The site on this DUF1795 domain-containing protein from Pseudomonas poses a problem of mixed chemistry. A sheet and an adjoining helix present aliphatic and aromatic side chains interspersed with amides, hydroxyls and basic groups, so a minibinder has to cover greasy surface without stranding the polar atoms within it. All structures and binding effects here are computed, and the predictions may be mistaken.

Target sequence: MARYLTQDLNVDLGDEMPEDTTLNMLQFRERQTTLVIARSALPEHQTLDEAYAFQLDLLHKRLAALTCTDPVTVFIGKDKPVEGREAVLQFTHANKPMYQLQLACQLPGQQRLLVLNYSKHSALSEADIGHWRAIKDSLHFA

Starting binder: QTRLERLRDRIRANLFQLIAIMKYMFGDDEDDEDLGFDFDAFESDEDIVEAMAAFFREEAGDDAEQYLTFFSGFAPPAQ

Predicted complex (target, then binder):
């Protein structure tokens, strides 16, 4: 039975499991941060590292002002069962800066990519980094 | 069924968010639109979907859906 919960809904979608193609944008108004959750397939010919490196290269070519740390391995979720890659990004367009913590991981046992971006218009504070860590540690993979 | 059809479906499902992202990332000064299309000039949302699909395919070919996934992270931060 596919169940879908949002802040405003708890709905039973019946027996067919839908493919979630949504882009989630969650704004933390008091913190002035945004969490974006995005999903795609990870082709069988491609590892997480290959996908991440390739996509960052494409973004660098498109966004000349983008800077990015080398991705590091992180372990996420409750009891840290899932391996991911995390980078710190900075991007400026038309004097509008963006500072971003980006996590990419492969869903366990699946050819599916999950990307979380935590961003702010100014440098991320220690409190913001703490919030990001708490989000990552709380993830429960279905 | 096809990569292109899935890309169109992904764009369609998130159209307004992707429009906002593109305007933020490639938003112009008065004289330049980096995307090469005017969102207000299209006759329908489906024409916008087609233009976006072409953009993502040109950038990343068969990996366009994955590019969209990373691209979407550049949403404007909360005020």
């Amino acid at each position: 039975m596919a169940r879908y919960l949002t802040q405003d809904l708890n709905v039973d979608l019946g027996d067919e499991m839908p493919e979630d193609t949504t882009l989630n944008m969650l704004q933390f108004r008091e913190r002035q941060t945004t969490l974006v959750i995005a999903r795609s397939a990870l082709p069988e010919h491609q590892t997480l590292d290959e996908a991440y490196a390739f996509q960052l290269d494409l973004l660098h070519k498109r966004l000349a002002a983008l800077t990015c740390t080398d991705p590091v391995t992180v372990f996420i979720g409750k009891d840290k069962p899932v391996e991911g890659r995390e980078a710190v990004l900075q991007f400026t367009h038309a004097n509008k800066p963006m500072y971003q913590l980006q996590l990419a991981c492969q869903l366990p046992g699946q050819q599916r990519l999950l990307v979380l971006n935590y961003s702010k218009h100014s440098a991320l504070s220690e409190a913001d980094i703490g919030h990001w860590r708490a989000i990552k540690d709380s993830l429960h993979f279905a | 069924q096809t990569r292109l059809e899935r890309l169109r479906d992904r764009i369609r499902a998130n159209l307004f968010q992707l429009i906002a992202i593109m305007k933020y990332m490639f938003g112009d000064d008065e004289d330049d639109e980096d995307l090469g299309f005017d969102f207000d000039a299209f006759e329908s949302d489906e024409d916008i979907v087609e233009a976006m699909a072409a953009f993502f395919r040109e950038e990343a070919g068969d990996d366009a859906e994955q590019y969209l996934t990373f691209f979407s992270g550049f949403a404007p931060p909360a005020q």

At the start, the binder's first helix runs past target T21, L23 and M25. Its second helix meets target R62, and its third sets F70 among target Y52, A104, L113 and V115. Each round edits the parent, the best design so far.

Round 1 changes Y to W at position 24, F to Q at 26, E to D at 58 and Y to F at 67, and predicted binding is improved. In the first helix, W24 offers a larger ring to the same target residues, K96, M98 and H121. Binder Q26 trades packing on target R62 for a backbone hydrogen bond to H93. Binder F67 stays on target Q55, L58 and L59, and D58 makes no steady contact. The credit cannot be divided, and all four edits carry forward.

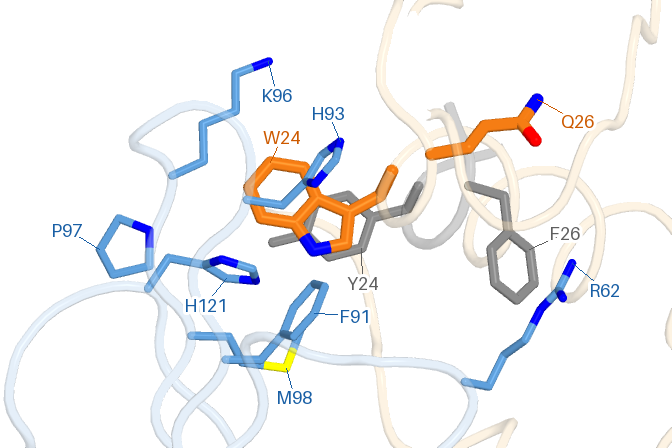
Y to W at 24 and F to Q at 26 near target R62, H93, K96, M98 and H121, with old side chains gray, new ones orange and target residues blue. Each close-up shows one of several predicted models, with close polar atoms joined by dashes; the description keeps to bonds found in a majority of the models.

Round 2 combines M to T at position 25, E to N at 33, F to M at 70 and G to S at 73. The variant underperforms badly in silico and has no reliable pose. Removing the F70 ring from its hydrophobic pocket is a plausible cause, but the edits also disturb binder M25, which lay on target L63, and G73, whose backbone bonded to target Q100.

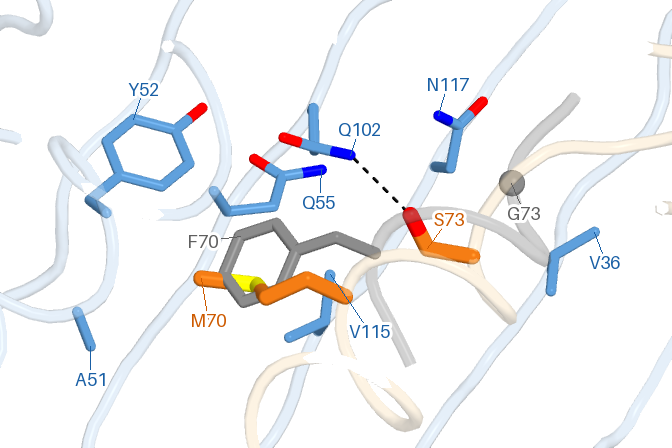
F to M at 70 and G to S at 73, with target Y52, Q55, Q102 and V115.

In round 3, L to F at position 35 is predicted to be severely damaging. This loop leucine had a backbone hydrogen bond to target R62, and the variant cannot be placed with confidence. The ring may crowd the loop, though a backbone contact explains little about a side-chain change.

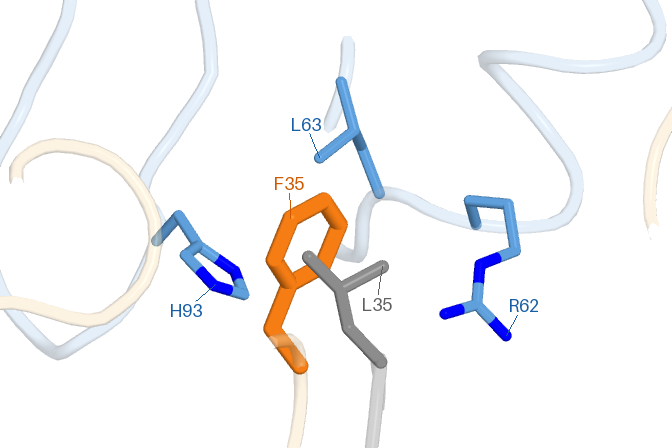
L to F at 35, with target R62, L63 and H93.

Round 4 brings E to Q at position 59, D to N at 63, F to Y at 67 and A to K at 78, and computed binding goes down sharply. No dependable pose remains. In the parent, binder E59 grazes target R62, D63 rests on target F54 and A78 on target Q27. Losing two acids and gaining a lysine may suit this partly basic site poorly. Tyrosine at 67 is a less obvious suspect, since the starting design had it.

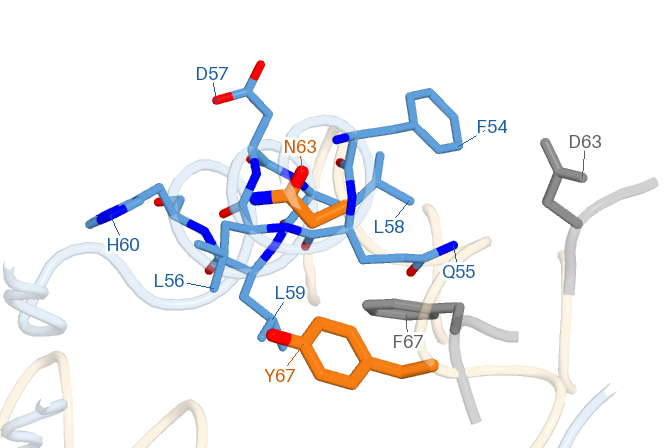
F to Y at 67 and D to N at 63, overlaid on the parent's pose beside target F54, Q55, L58 and L59.

Round 5 changes M to Y at position 25, which is predicted to be advantageous. Near the end of the first helix, the tyrosine keeps the methionine's contact with target L63 and its backbone bond to H93, and adds packing against R62 and H93. A broad ring probably covers this partly polar patch better. Some contacts of binder F67 and F74 lapse, but this design becomes the parent.

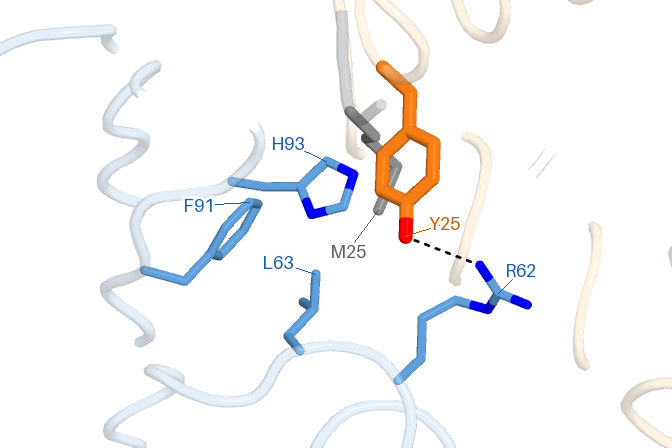
M to Y at 25, with target R62, L63, F91 and H93.

With E to V at position 59, round 6 is predicted to bind worse. In the current parent, this second-helix glutamate forms a salt bridge with target R62. Valine still touches the arginine but cannot pair with its charge, which likely explains the loss. Binder F55 also leaves that arginine.

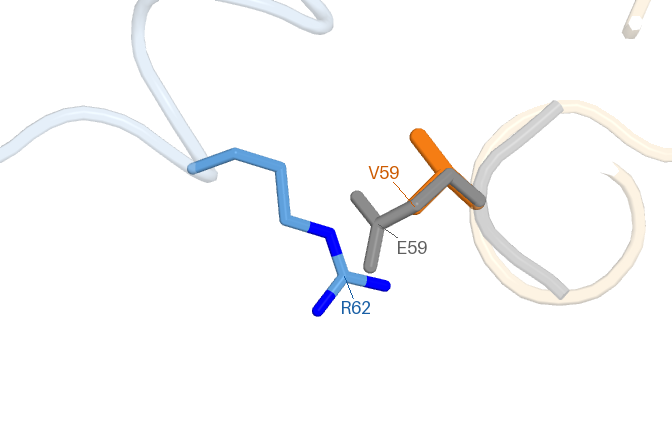
E to V at 59, with target R62.

Round 7 tries P to L at position 76, and predicted binding is reduced. The proline, in the binder's tail, sat against target M25, whereas leucine only brushes target R62 and H93. The pose moves and binder W24 loses target K96. The rigid proline may help to position the tail.

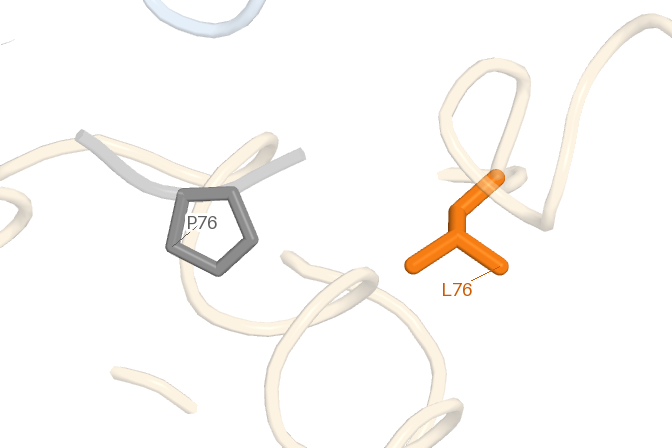
P to L at 76, with the old binder overlaid on the new pose and no target residue near enough to draw.

Round 8 changes R to K at position 10, R to I at 57, T to A at 69 and F to N at 71, and the result outperforms the parent in silico. Binder K10 bonds to the backbone of target R39, where the arginine had leaned on T21. Binder N71 gains a contact with target L59, while I57 has no steady partner. In the third helix, A69 gives up the threonine's hydrogen bonds to target R39 and S40, so these are evidently dispensable here. The binder resettles, bringing I21 onto target V36 and W24 onto target M25 and T34. The new fit may matter more than any one edit, and all four are kept.

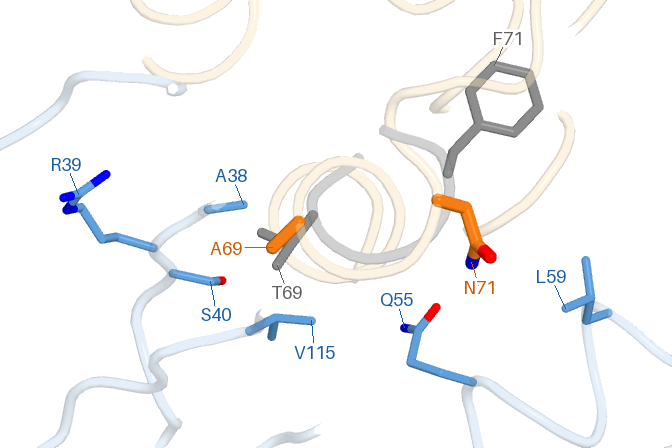
T to A at 69 and F to N at 71, with target A38, R39, S40 and L59.

In round 9, K to N at position 10, E to Y at 59, F to H at 67 and A to Y at 69 are together predicted to be highly damaging. Binder Y69 reaches target L23, R39 and S40, and H67 rests on target L58. However, N10 loses the bond to target R39, Y59 cannot form the salt bridge with target R62, and W24 leaves target M98. The added aromatic contacts apparently fail to repay these losses.

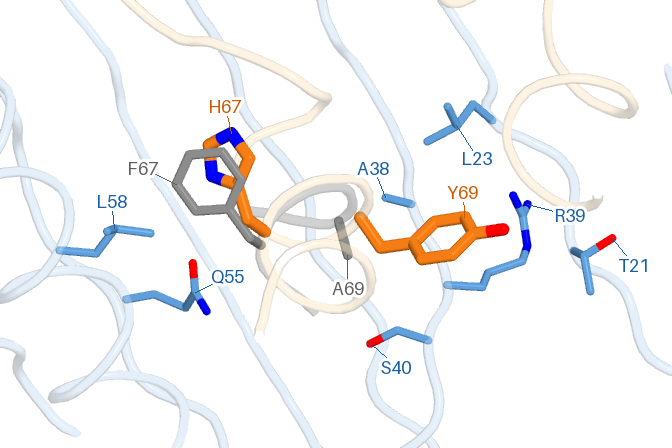
A to Y at 69 and F to H at 67, with target L23, R39, S40 and L58.

Round 10 changes I to L at position 21, Q to Y at 26, F to L at 70 and F to H at 74. Computed binding goes down steeply, leaving no credible pose. Three well-packed binder residues change at once: I21 on target L23, M25 and V36, F70 in its pocket, and F74 between target L59 and F91. Leucine may underfill the pocket and histidine may be too polar, but neither is tested alone.

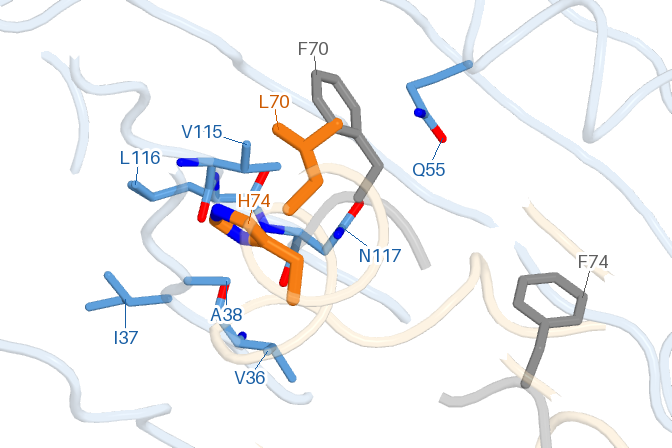
F to L at 70 and F to H at 74, overlaid on the parent's pose near target V36, Q55, V115 and N117.

Round 11, A to R at position 20, is predicted to bind much worse. The alanine in the first helix hardly meets target M25, and the arginine only skims M25 and Q27. The pose shifts, taking binder I21 off target V36 and W24 off target M25 and T34. In this parent, the long side chain seems to unsettle its neighbours without finding a firm partner.

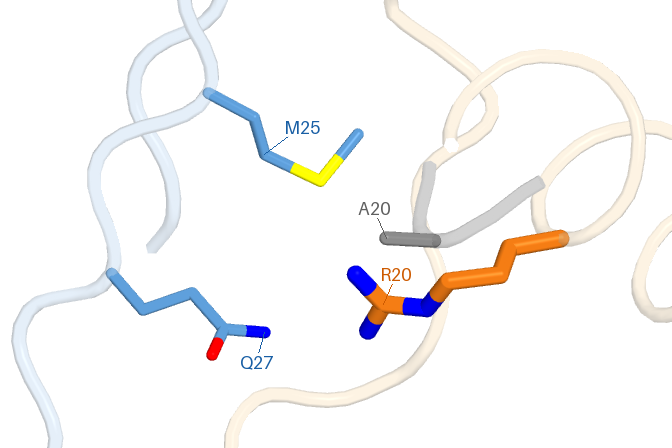
A to R at 20, with target M25 and Q27.

Round 12 changes L to D at position 35, and predicted binding is essentially unchanged. Aspartate makes a hydrogen bond with target N95, which leucine only grazed. An exposed bond competes with water and may be worth little. The parent stays.

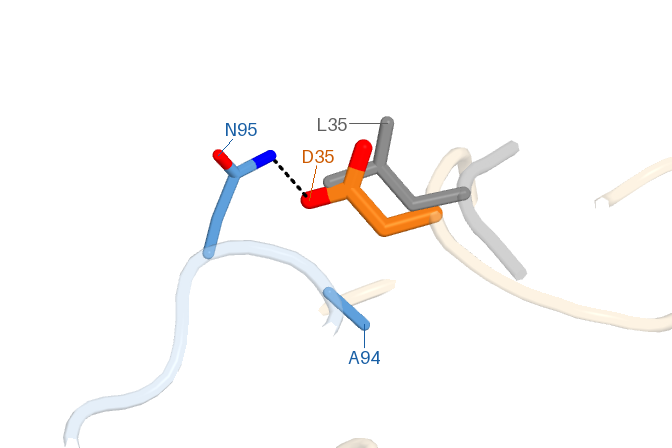
L to D at 35, with target A94 and N95.

Round 13 joins A to R at position 20 and L to D at 35 with S to P at 72 and F to I at 74, and computed binding goes up. Binder R20 now lies on target M25 and bonds to Q27, while D35 holds target N95. In the loop after the third helix, P72 has less contact with target L23 than serine did. Binder I74 keeps target F91 and H93 but releases the target helix, and A75 gains a backbone bond to H93. Since neither R20 nor D35 helped alone, the reshaped loop may supply the gain or let the arginine fit. All four edits enter the parent.

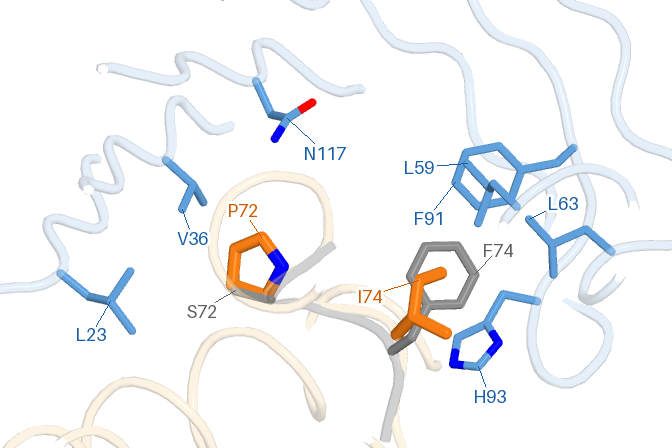
F to I at 74 and S to P at 72, with target L23, V36, F91 and H93.

Round 14 makes Q to E at position 17, R to Y at 20, E to Q at 65 and N to D at 71. It underperforms by a wide margin in silico, with no trustworthy pose. Binder Q17 had bonded to the backbone of target L23, R20 to target Q27, and N71 lay against target L59. Placing acids beside a backbone edge and a leucine could be costly, as could losing the arginine.

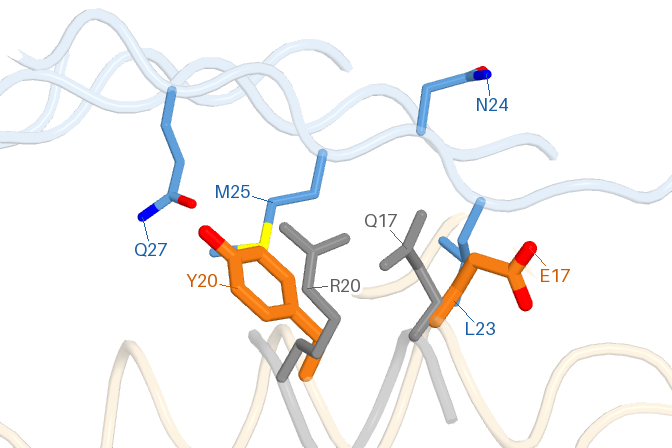
R to Y at 20 and Q to E at 17, overlaid on the parent's pose by target L23, M25 and Q27.

Round 15 changes W to H at position 24, D to Y at 35, Q to H at 66 and F to N at 67, and predicted binding is greatly reduced. The model finds no convincing placement. Histidine probably cannot span the surface that W24 covers, from target M25 to M98 and H121. Yet the parent's bonds from D35 to target N95 and from Q66 to target Q46 and Q55 are also at stake, along with F67's packing on target L58.

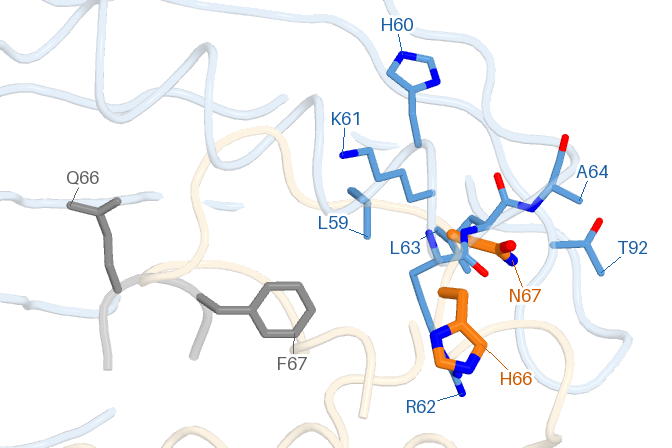
Q to H at 66 and F to N at 67, overlaid on the parent's pose near target L59, R62 and L63.

In round 16, the edits are Q to H at position 26, Q to F at 66, N to M at 71 and A to H at 75, and the design is predicted to bind far worse. Binder H26 stays on target A94, F66 spreads onto target P43 and A51, and M71 extends to target F91 and Q100. Meanwhile, the hydrogen bonds from positions 66, 75 and 35 to target Q46, Q55, H93 and N95 disappear. Covering target amides without satisfying them may outweigh the extra packing.

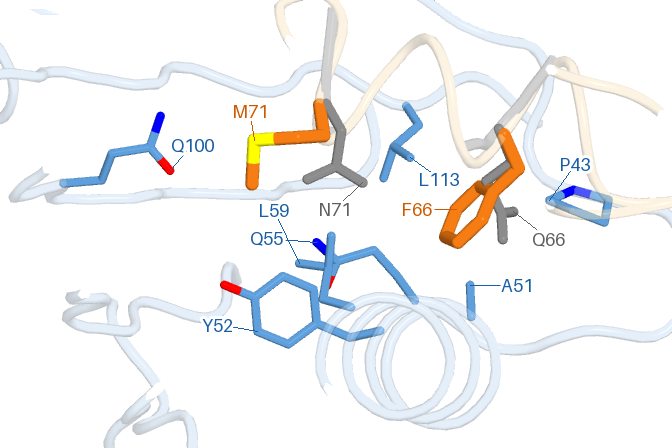
Q to F at 66 and N to M at 71, with target P43, A51, Q55, L59 and Q100.

The best design is that of round 13, which accumulates the edits of rounds 1, 5, 8 and 13. It has a confidently modelled interface and is predicted to bind far better than the start.

Final binder: QTRLERLRDKIRANLFQLIRIMKWYQGDDEDDEDDGFDFDAFESDEDIVEAMAAFFIDEAGDDAEQFLAFNPGIAPPAQ

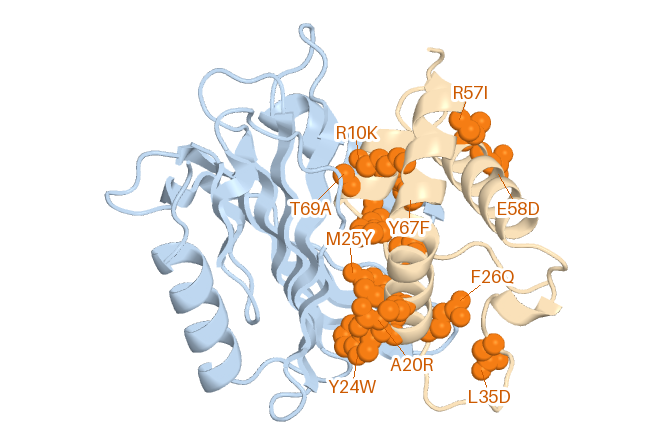
The final complex, with the target pale blue, the binder pale orange and side chains that differ from the start as orange spheres.

The predictions favor a binder with large aromatics at a few anchoring positions: W24 across target M25, M98 and H121, Y25 beside target M98 and Q100 in the final pose, and F70 in the pocket lined by target Y52, A104, L113 and V115. Aliphatic I21 and I74 cover target V36 and F91. Of these, only Y25 is supported by an isolated edit.

Around that core, the modelled interface favors polar partners: K10, N14 and Q17 for the target backbone, Q66 for target Q46 and Q55, and an acid at 59 near target R62, although the final pose shows packing there rather than a salt bridge. Proline is preferred to leucine at 76, and arginine at 20 is favored only alongside other edits. The predictions argue against aromatics at 35 and, less directly, against shrinking the rings at 24 and 70 or trading the hydrogen bonds of Q66 for hydrophobic bulk.